Student: The target is acyl carrier protein from Ruminococcus, possibly one domain of it: MKVDIERVIEIIREELCVDDDVEINGDTKLRQELEMDSLDTISLISALEDEYDINEELNYTDLITVNDIVDVIKQYV
The starting binder is a nanobody: QVQLQESGGGLVQAGGSLRLSCAASGNISSFHDFGWYRQAPGKEREFVAAISSRNATVYADSVKGRFTISRDNAKNTVYLQMNSLKPEDTAVYYCASKRKAYWGQGTQVTVSS

The predicted pose of the binder on its target:
Amino acid sequence: MKVDIERVIEIIREELCVDDDVEINGDTKLRQELEMDSLDTISLISALEDEYDINEELNYTDLITVNDIVDVIKQYV
Amino acid sequence: QVQLQESGGGLVQAGGSLRLSCAASGNISSFHDFGWYRQAPGKEREFVAAISSRNATVYADSVKGRFTISRDNAKNTVYLQMNSLKPEDTAVYYCASKRKAYWGQGTQVTVSS
Repeated sequence: MKVDIERVIEIIREELCVDDDVEINGDTKLRQELEMDSLDTISLISALEDEYDINEELNYTDLITVNDIVDVIKQYV
Repeated sequence: QVQLQESGGGLVQAGGSLRLSCAASGNISSFHDFGWYRQAPGKEREFVAAISSRNATVYADSVKGRFTISRDNAKNTVYLQMNSLKPEDTAVYYCASKRKAYWGQGTQVTVSS
């Protein structure tokens, strides 16, 4: 399965309840700009693992930007 | 609106166990993920554990191996099983919904030495 950043952004917007008028791109900082905390993190990571059929626990601690999420997902698909 | 109600707190000796419950009610159709937070006197509220709608879990390092979060979707209830309790676990425990949109009133847990 190819990792499409636009699909990842769609999942982020849904799971973090981000309004349509807020810009999200590869450089968007998850904690600083989208106010993601540990509860939000498990919500988002769980959704991504389901979308890409990942059976291993993703490492949350190094995810700063949306691009970091894409890079991590690429390691498992 | 969503209401969250915690229960199960109390006084327990160090090494003991308690099980907290968080019952969710109201318009919960977009309400999928839960977390437990706690606040000790004079401290900021801190994360304890969370569970997603897909049953993925995460724990704060300070409680990992001692606390277990679980859910019963038929009852719209989330549980926090707390084992090997320590005096530093003393706090008011709060249940929160996805994005911390809703909070319960909290339940006091007091662990005596």
What does the binding site look like?

Tutor: It is acidic with a greasy centre. Target helices supply Glu14, Glu15, Asp40, Glu49 and Asp50, along with Leu39, Ile42, Ile45, Ser43 and Ser46; loops add Cys17, Asp37, Ile54, Glu57 and Tyr60. On the binder, CDR1 offers Asp33, which bonds to target Ser43. CDR2 lays Ala50, Ser52, Ala56 and Val58 over Leu39 and Ile42, and CDR3 brings Lys98, Arg99 and Lys100 to the acids. Both chains are numbered straight along the sequences shown, not by an antibody scheme. Every structure and every better-or-worse call here comes from computation; no experiment has checked them.

Student: Trial 1 is Val58Ala, late in CDR2. How does it fare?

Tutor: There is no clear predicted change, so the starting design stays the incumbent. Val58 rests against target Ile42, and Ala58 still does. Both side chains are small and nonpolar, which probably explains why so little shifts.

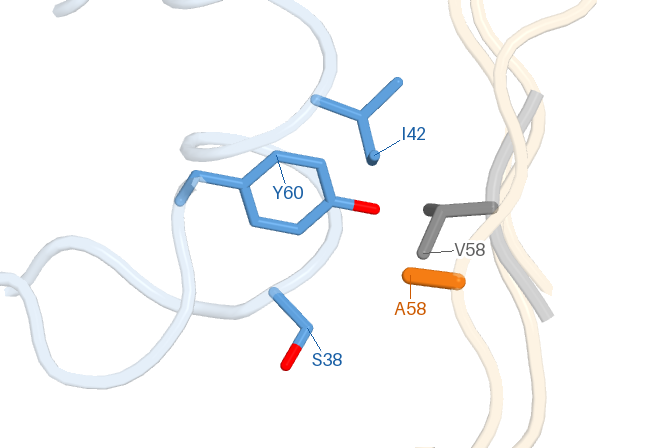
Close-up of Val58Ala near target Ser38, Ile42 and Tyr60, with the old side chain gray, the new one orange and the target's residues blue. In every panel, a dashed line is a polar contact in that particular model; the text follows the consensus of the predictions, so the two can differ.

Student: Trial 2 is Lys98Gly, in CDR3. What happens when that side chain goes?

Tutor: It brings a predicted gain, and Gly98 is carried forward. Lys98 forms a salt bridge with target Glu15, whereas Gly98 only grazes Ser43. Elsewhere, binder Arg54 picks up contacts with Glu49 and the backbone of Ile54, while Arg99 lets go of Leu16 and Leu34. The contacts don't settle why losing a salt bridge helps; removing bulk may let neighbours sit better.

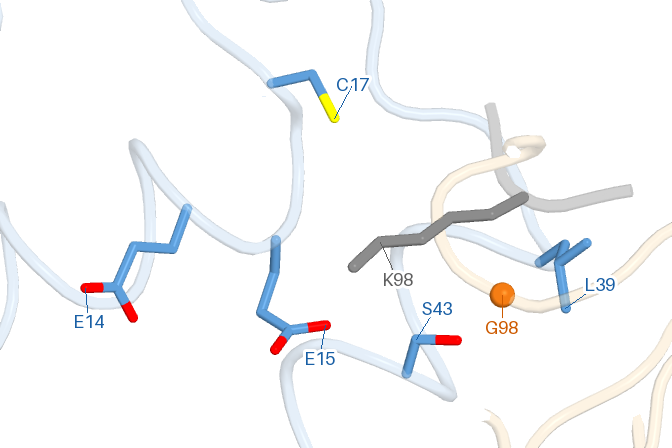
Close-up of Lys98Gly with target Glu14, Glu15, Cys17, Leu39 and Ser43.

Student: Trial 3 joins Arg54Tyr in CDR2 + Arg99Gly in CDR3. Where does that leave the design?

Tutor: About level with the incumbent, by prediction, so neither replacement is kept. Arg54 has salt bridges to target Glu49 and Asp50; Tyr54 leans on Ser46 instead. Arg99 pairs with Glu15, and Gly99 merely brushes the residues around it. Lys100 gains some contact with Asp37. Two charged partnerships vanish without a clear penalty, and the contacts don't say what makes up for them.

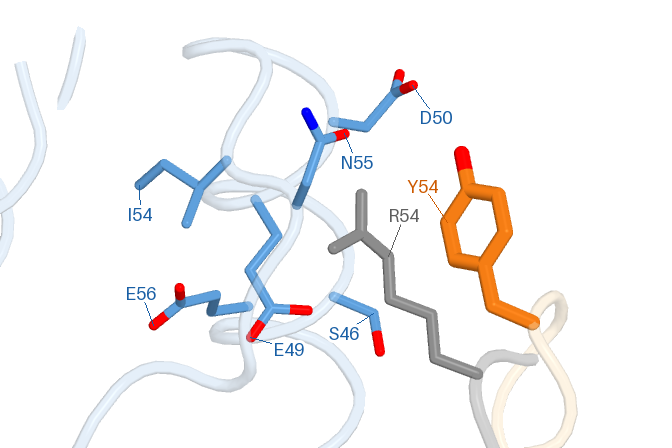
Close-up of Arg54Tyr with target Ser46, Glu49, Asp50, Ile54, Asn55 and Glu56.

Student: Trial 4 pairs Asp33Tyr in CDR1 + Ala56Ile in CDR2. What is the verdict?

Tutor: A large predicted loss; the incumbent stands. Asp33 bonds to target Ser43 and sits against it, while Ala56 lightly touches Ile42 and Glu57. With both replaced, the model no longer places the binder reliably, so there are no new contacts to read. Nor can this pair show which replacement does the harm.

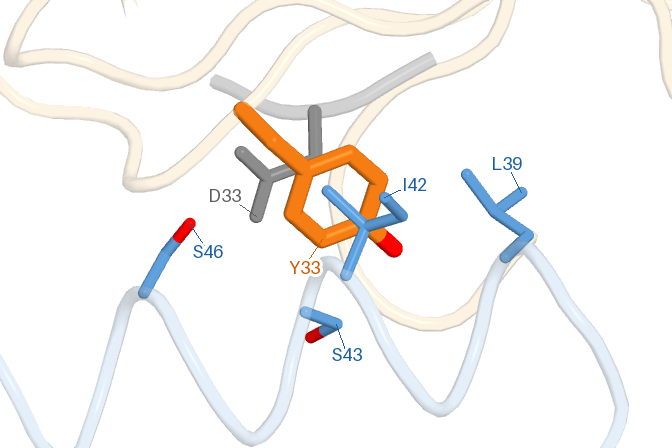
Close-up of Asp33Tyr with target Leu39, Ile42, Ser43 and Ser46.

Student: Trial 5 makes Asp33Tyr alone, leaving Ala56 in place. Does that separate the two?

Tutor: Partly. It is again a large predicted loss, and the incumbent is unchanged. Asp33Tyr is enough by itself to cost the design its dependable pose, though Ala56Ile remains unjudged. Tyrosine is much larger than aspartate and uncharged, so it probably cannot take over Asp33's place beside Ser43.

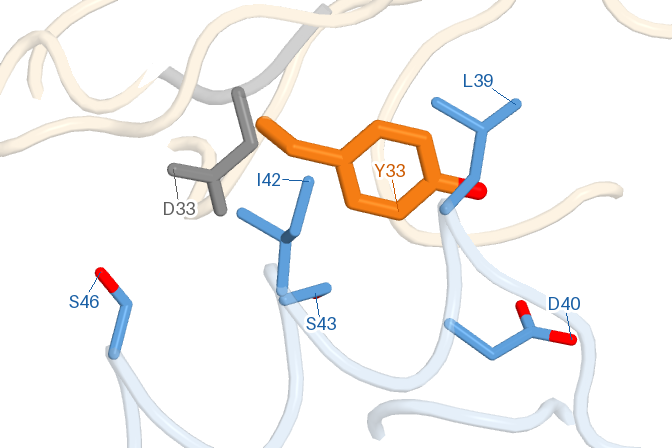
Close-up of Asp33Tyr with target Leu39, Asp40, Ile42, Ser43 and Ser46.

Student: Trial 6 combines Ser53Tyr in CDR2 + Arg99Lys in CDR3. How do they do together?

Tutor: They give a predicted gain, and both enter the incumbent. Ser53 scarcely meets target Ser46; Tyr53 packs against Ser46 and Asp50 and hydrogen-bonds to both, reaching the backbone of Ser46. Lys99 keeps Arg99's contact with Cys17 but not its salt bridge to Glu15. Tyrosine's large, partly polar ring plausibly helps, yet the trial cannot divide the credit.

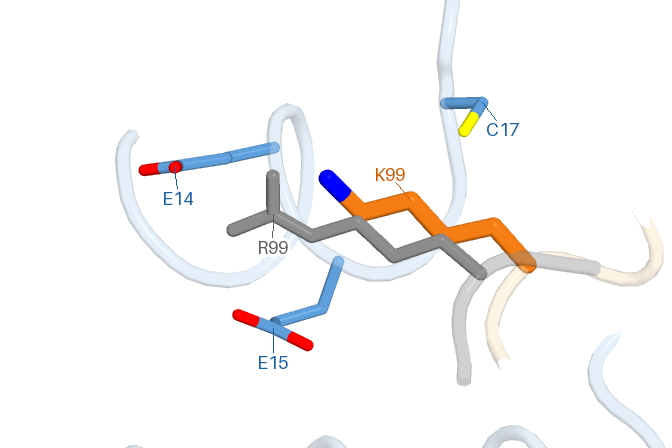
Close-up of Arg99Lys with target Glu14, Glu15 and Cys17.

Student: Trial 7 is Ser52Ala + Arg54Lys, both in CDR2. Are they tolerated?

Tutor: No, the prediction is a large loss, and the incumbent keeps Ser52 and Arg54. Ala52 still rests on target Ile42 but loses the hydrogen bond to Ser46, as alanine has no hydroxyl. Lys54 keeps the positive charge, yet gives up the salt bridges to Glu49 and Asp50 and the bond to Ile54's backbone. Which loss matters more is unresolved, especially since Arg54 was also replaced in trial 3 at no clear cost.

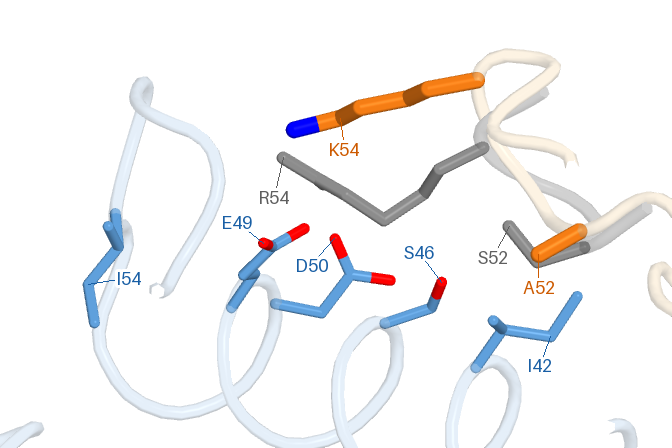
Close-up of Ser52Ala and Arg54Lys with target Ile42, Ser46, Glu49, Asp50 and Ile54.

Student: Trial 8 brings Ala56Leu + Val58Ala, again in CDR2. One side chain grows and the other shrinks. What follows?

Tutor: A predicted gain, so the incumbent now has Leu56 and Ala58. Ala56 touches only target Ile42, while Leu56 also reaches Ile45, Glu57 and Tyr60. Ala58 has lighter contact with Ser38 and Ile42 than Val58 did. The larger greasy side chain probably suits this nonpolar patch, but the two replacements arrive together, so the credit stays provisional.

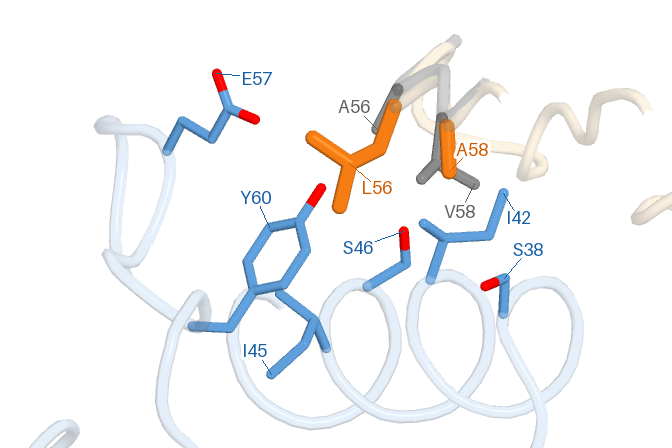
Close-up of Ala56Leu and Val58Ala with target Ser38, Ile42, Ile45, Ser46, Glu57 and Tyr60.

Student: Trial 9 is Ser52Met in CDR2 + Ser97Phe in CDR3. What do the predictions say?

Tutor: A large loss is predicted, and the incumbent holds. Ser52 packs on target Ile42 and hydrogen-bonds to Ser46; Ser97 only skims Leu39. Afterwards the modelled binding arrangement is no longer trustworthy. Both newcomers are much bulkier than serine and lack its hydroxyl, which may be the trouble, but the pair leaves the blame shared.

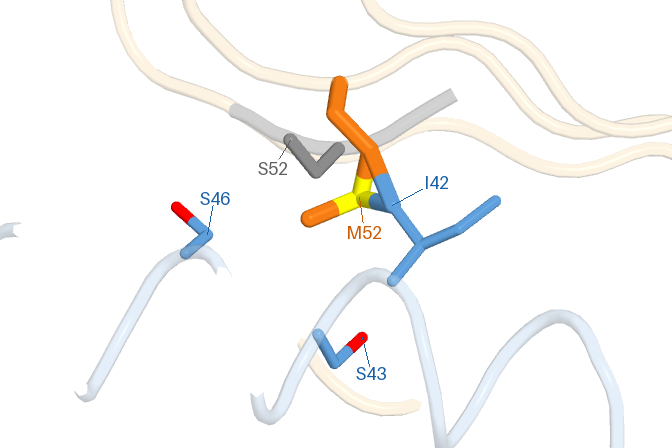
Close-up of Ser52Met with target Ile42, Ser43 and Ser46.

Student: Trial 10 tries Asp33Leu in CDR1 + Ala58Phe in CDR2. Does a greasier surface work here?

Tutor: Not by prediction: this is a large loss, and neither replacement is kept. Asp33 sits uncomfortably near target Glu15, a like charge, but it also bonds to Ser43, which leucine's side chain cannot do. Ala58 lies lightly by Ser38 and Ile42, where phenylalanine is far bigger. The pose becomes unreliable, and the two effects cannot be separated.

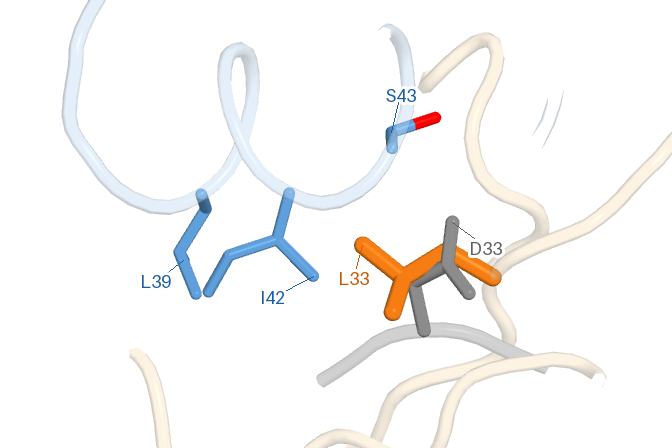
Close-up of Asp33Leu with target Leu39, Ile42 and Ser43.

Student: Trial 11 is Ala50Leu, at the start of CDR2. It faces Leu39 and Ile42, so what does a larger nonpolar side chain do?

Tutor: It produces a large predicted loss, leaving the incumbent as it was. Ala50 packs on both of those target residues, but with Leu50 the model finds no dependable placement. The greasy character is unchanged, so size is the likely problem: there may be no spare room here.

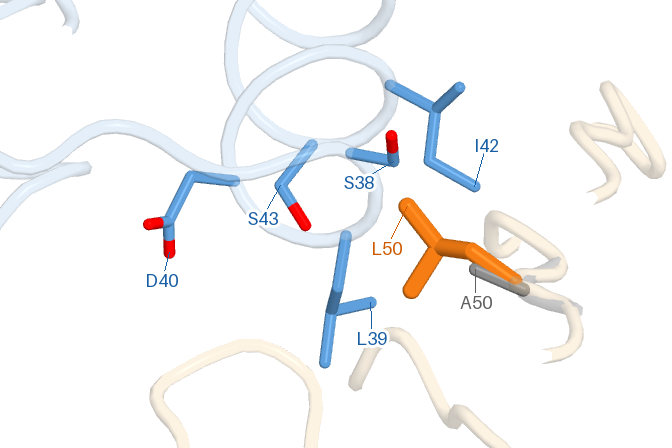
Close-up of Ala50Leu, laid onto the earlier design's pose, with target Ser38, Leu39, Asp40, Ile42 and Ser43.

Student: Trial 12 is Ile51Tyr in CDR2 + Ala96Val in CDR3. What is their effect?

Tutor: No clear predicted change, and the incumbent remains. Ile51 and Tyr51 alike only graze target Ile42. Ala96 has a faint contact with Leu39 that Val96 does not hold steadily. Around them, Lys99 gains contact with Glu15 and Lys100 with Leu39, while Leu56 loses Tyr60. Both positions appear to lie at the interface's edge, so a muted result is unsurprising.

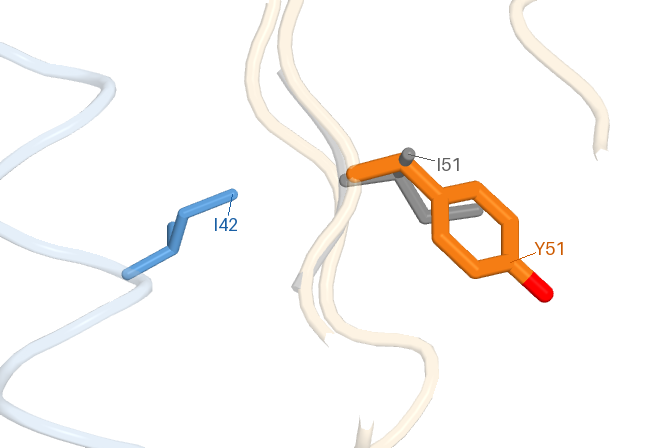
Close-up of Ile51Tyr with target Ile42.

Student: Trial 13 is Thr57Pro, between Leu56 and Ala58 in CDR2. What happens?

Tutor: A large predicted loss, so Thr57 stays. Yet Thr57 and Pro57 make the same light contacts with target Ile42 and Tyr60. The one listed loss is distant, the salt bridge from Lys99 to Glu14. These contacts don't adequately explain so large a drop.

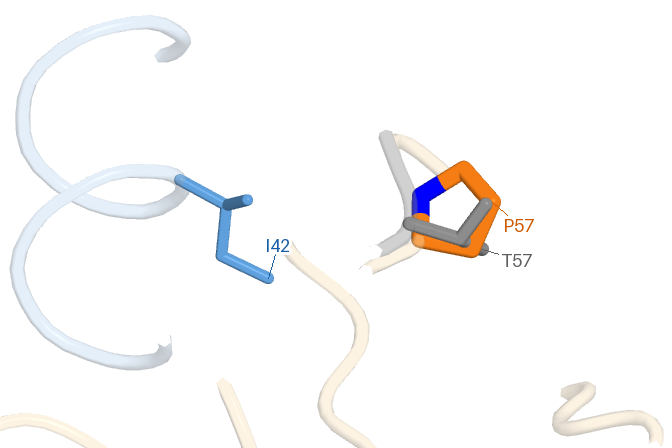
Close-up of Thr57Pro with target Ile42.

Student: Trial 14 joins Asp33Asn in CDR1 + Tyr53Met in CDR2. Asparagine is close to aspartate in size, so does it serve?

Tutor: The pair brings a large predicted loss, and the incumbent is kept. Asn33 still bonds to target Ser43 and adds Ser46. Met53, however, holds no steady contact where Tyr53 met Ser46 and Asp50, and Ser52 loses its bond to Ser46 as well. Methionine lacks tyrosine's hydroxyl and aromatic ring, a plausible part of the cause, but Asn33 is not cleared, because it was never tried alone.

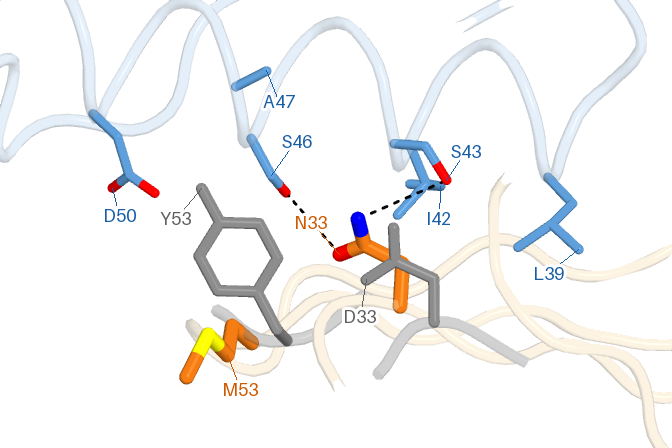
Close-up of Asp33Asn and Tyr53Met with target Leu39, Ile42, Ser43, Ser46, Ala47 and Asp50.

Student: Trial 15 trims CDR1 with His32Ala + Phe34Val. Does the design notice?

Tutor: Hardly; the prediction shows no clear change, and the incumbent stays. Neither His32 nor Ala32 has a steady target contact, and residue 34 just grazes Leu39 in either form. Lys99 and Lys100 gain some contacts while Leu56 loses Tyr60. With so little touching the target directly, there was probably little to lose.

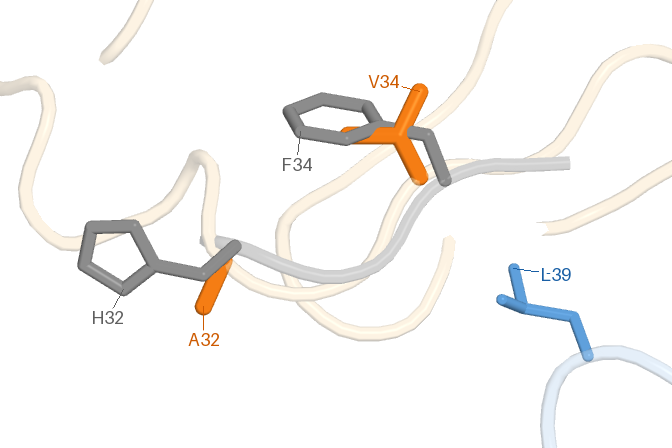
Close-up of His32Ala and Phe34Val with target Leu39.

Student: Trial 16 is Leu56Ala, with Ala58 left in place. What does that tell us?

Tutor: It is a predicted loss, plain but not among the large ones, and Leu56 stays. Leu56 covers target Ile42, Ile45, Glu57 and Tyr60; Ala56 only skims Ile42 and Ser46. As the sole replacement, it supports Leu56 as a real contributor to trial 8's gain. The lost nonpolar bulk is the likely reason.

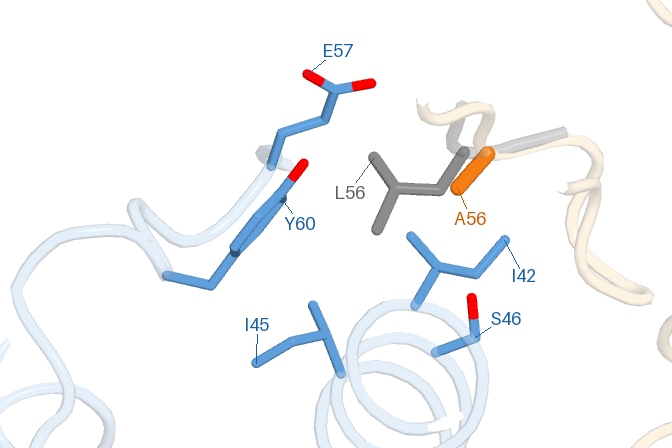
Close-up of Leu56Ala with target Ile42, Ile45, Ser46, Glu57 and Tyr60.

Student: Which design ends up best?

Tutor: The incumbent set in trial 8, carrying Lys98Gly, Ser53Tyr, Arg99Lys, Ala56Leu and Val58Ala. It shows a large predicted gain over the start, though its modelled interface earns only moderate confidence.
Final binder: QVQLQESGGGLVQAGGSLRLSCAASGNISSFHDFGWYRQAPGKEREFVAAISYRNLTAYADSVKGRFTISRDNAKNTVYLQMNSLKPEDTAVYYCASGKKAYWGQGTQVTVSS

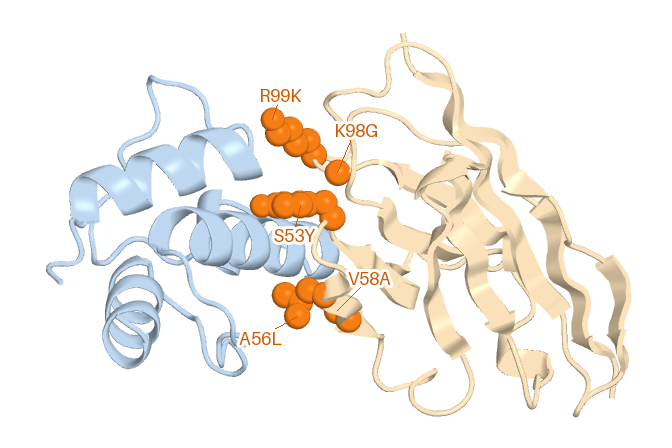
The whole final complex, target pale blue and binder pale orange, with the side chains that differ from the start as orange spheres.

Student: So what does this target want from a binder?

Tutor: The predictions favor a snug, mostly small CDR2 surface over Leu39 and Ile42, with one larger greasy side chain at its edge. Position 56 wants leucine, the best-supported lesson, since reverting it alone costs the design. Position 50 wants alanine; leucine there is a large loss. Alanine or valine both serve at 58, while phenylalanine was tried only alongside Asp33Leu.

For polar contacts, keep Asp33 by Ser43: tyrosine fails there alone, and leucine and asparagine fail in company. Ser52 and Tyr53 both engage Ser46, and Tyr53 also meets Asp50, but their support comes only from paired replacements.

Against the acids, the final model uses Arg54 for Glu49 and Asp50, Lys99 for Glu14, and Lys100 for Asp37 and Asp40. Positive charge makes sense there, but more is not always better: Lys98 gives way to glycine with a gain, and losing Arg54 and Arg99 together makes no clear difference. Lys100 was never replaced, so its value is inferred from contacts alone.

Avoid proline at 57, even though the contacts don't say why. Positions 32, 34, 51 and 96 look tolerant of the replacements tried, and offer little grip on the target.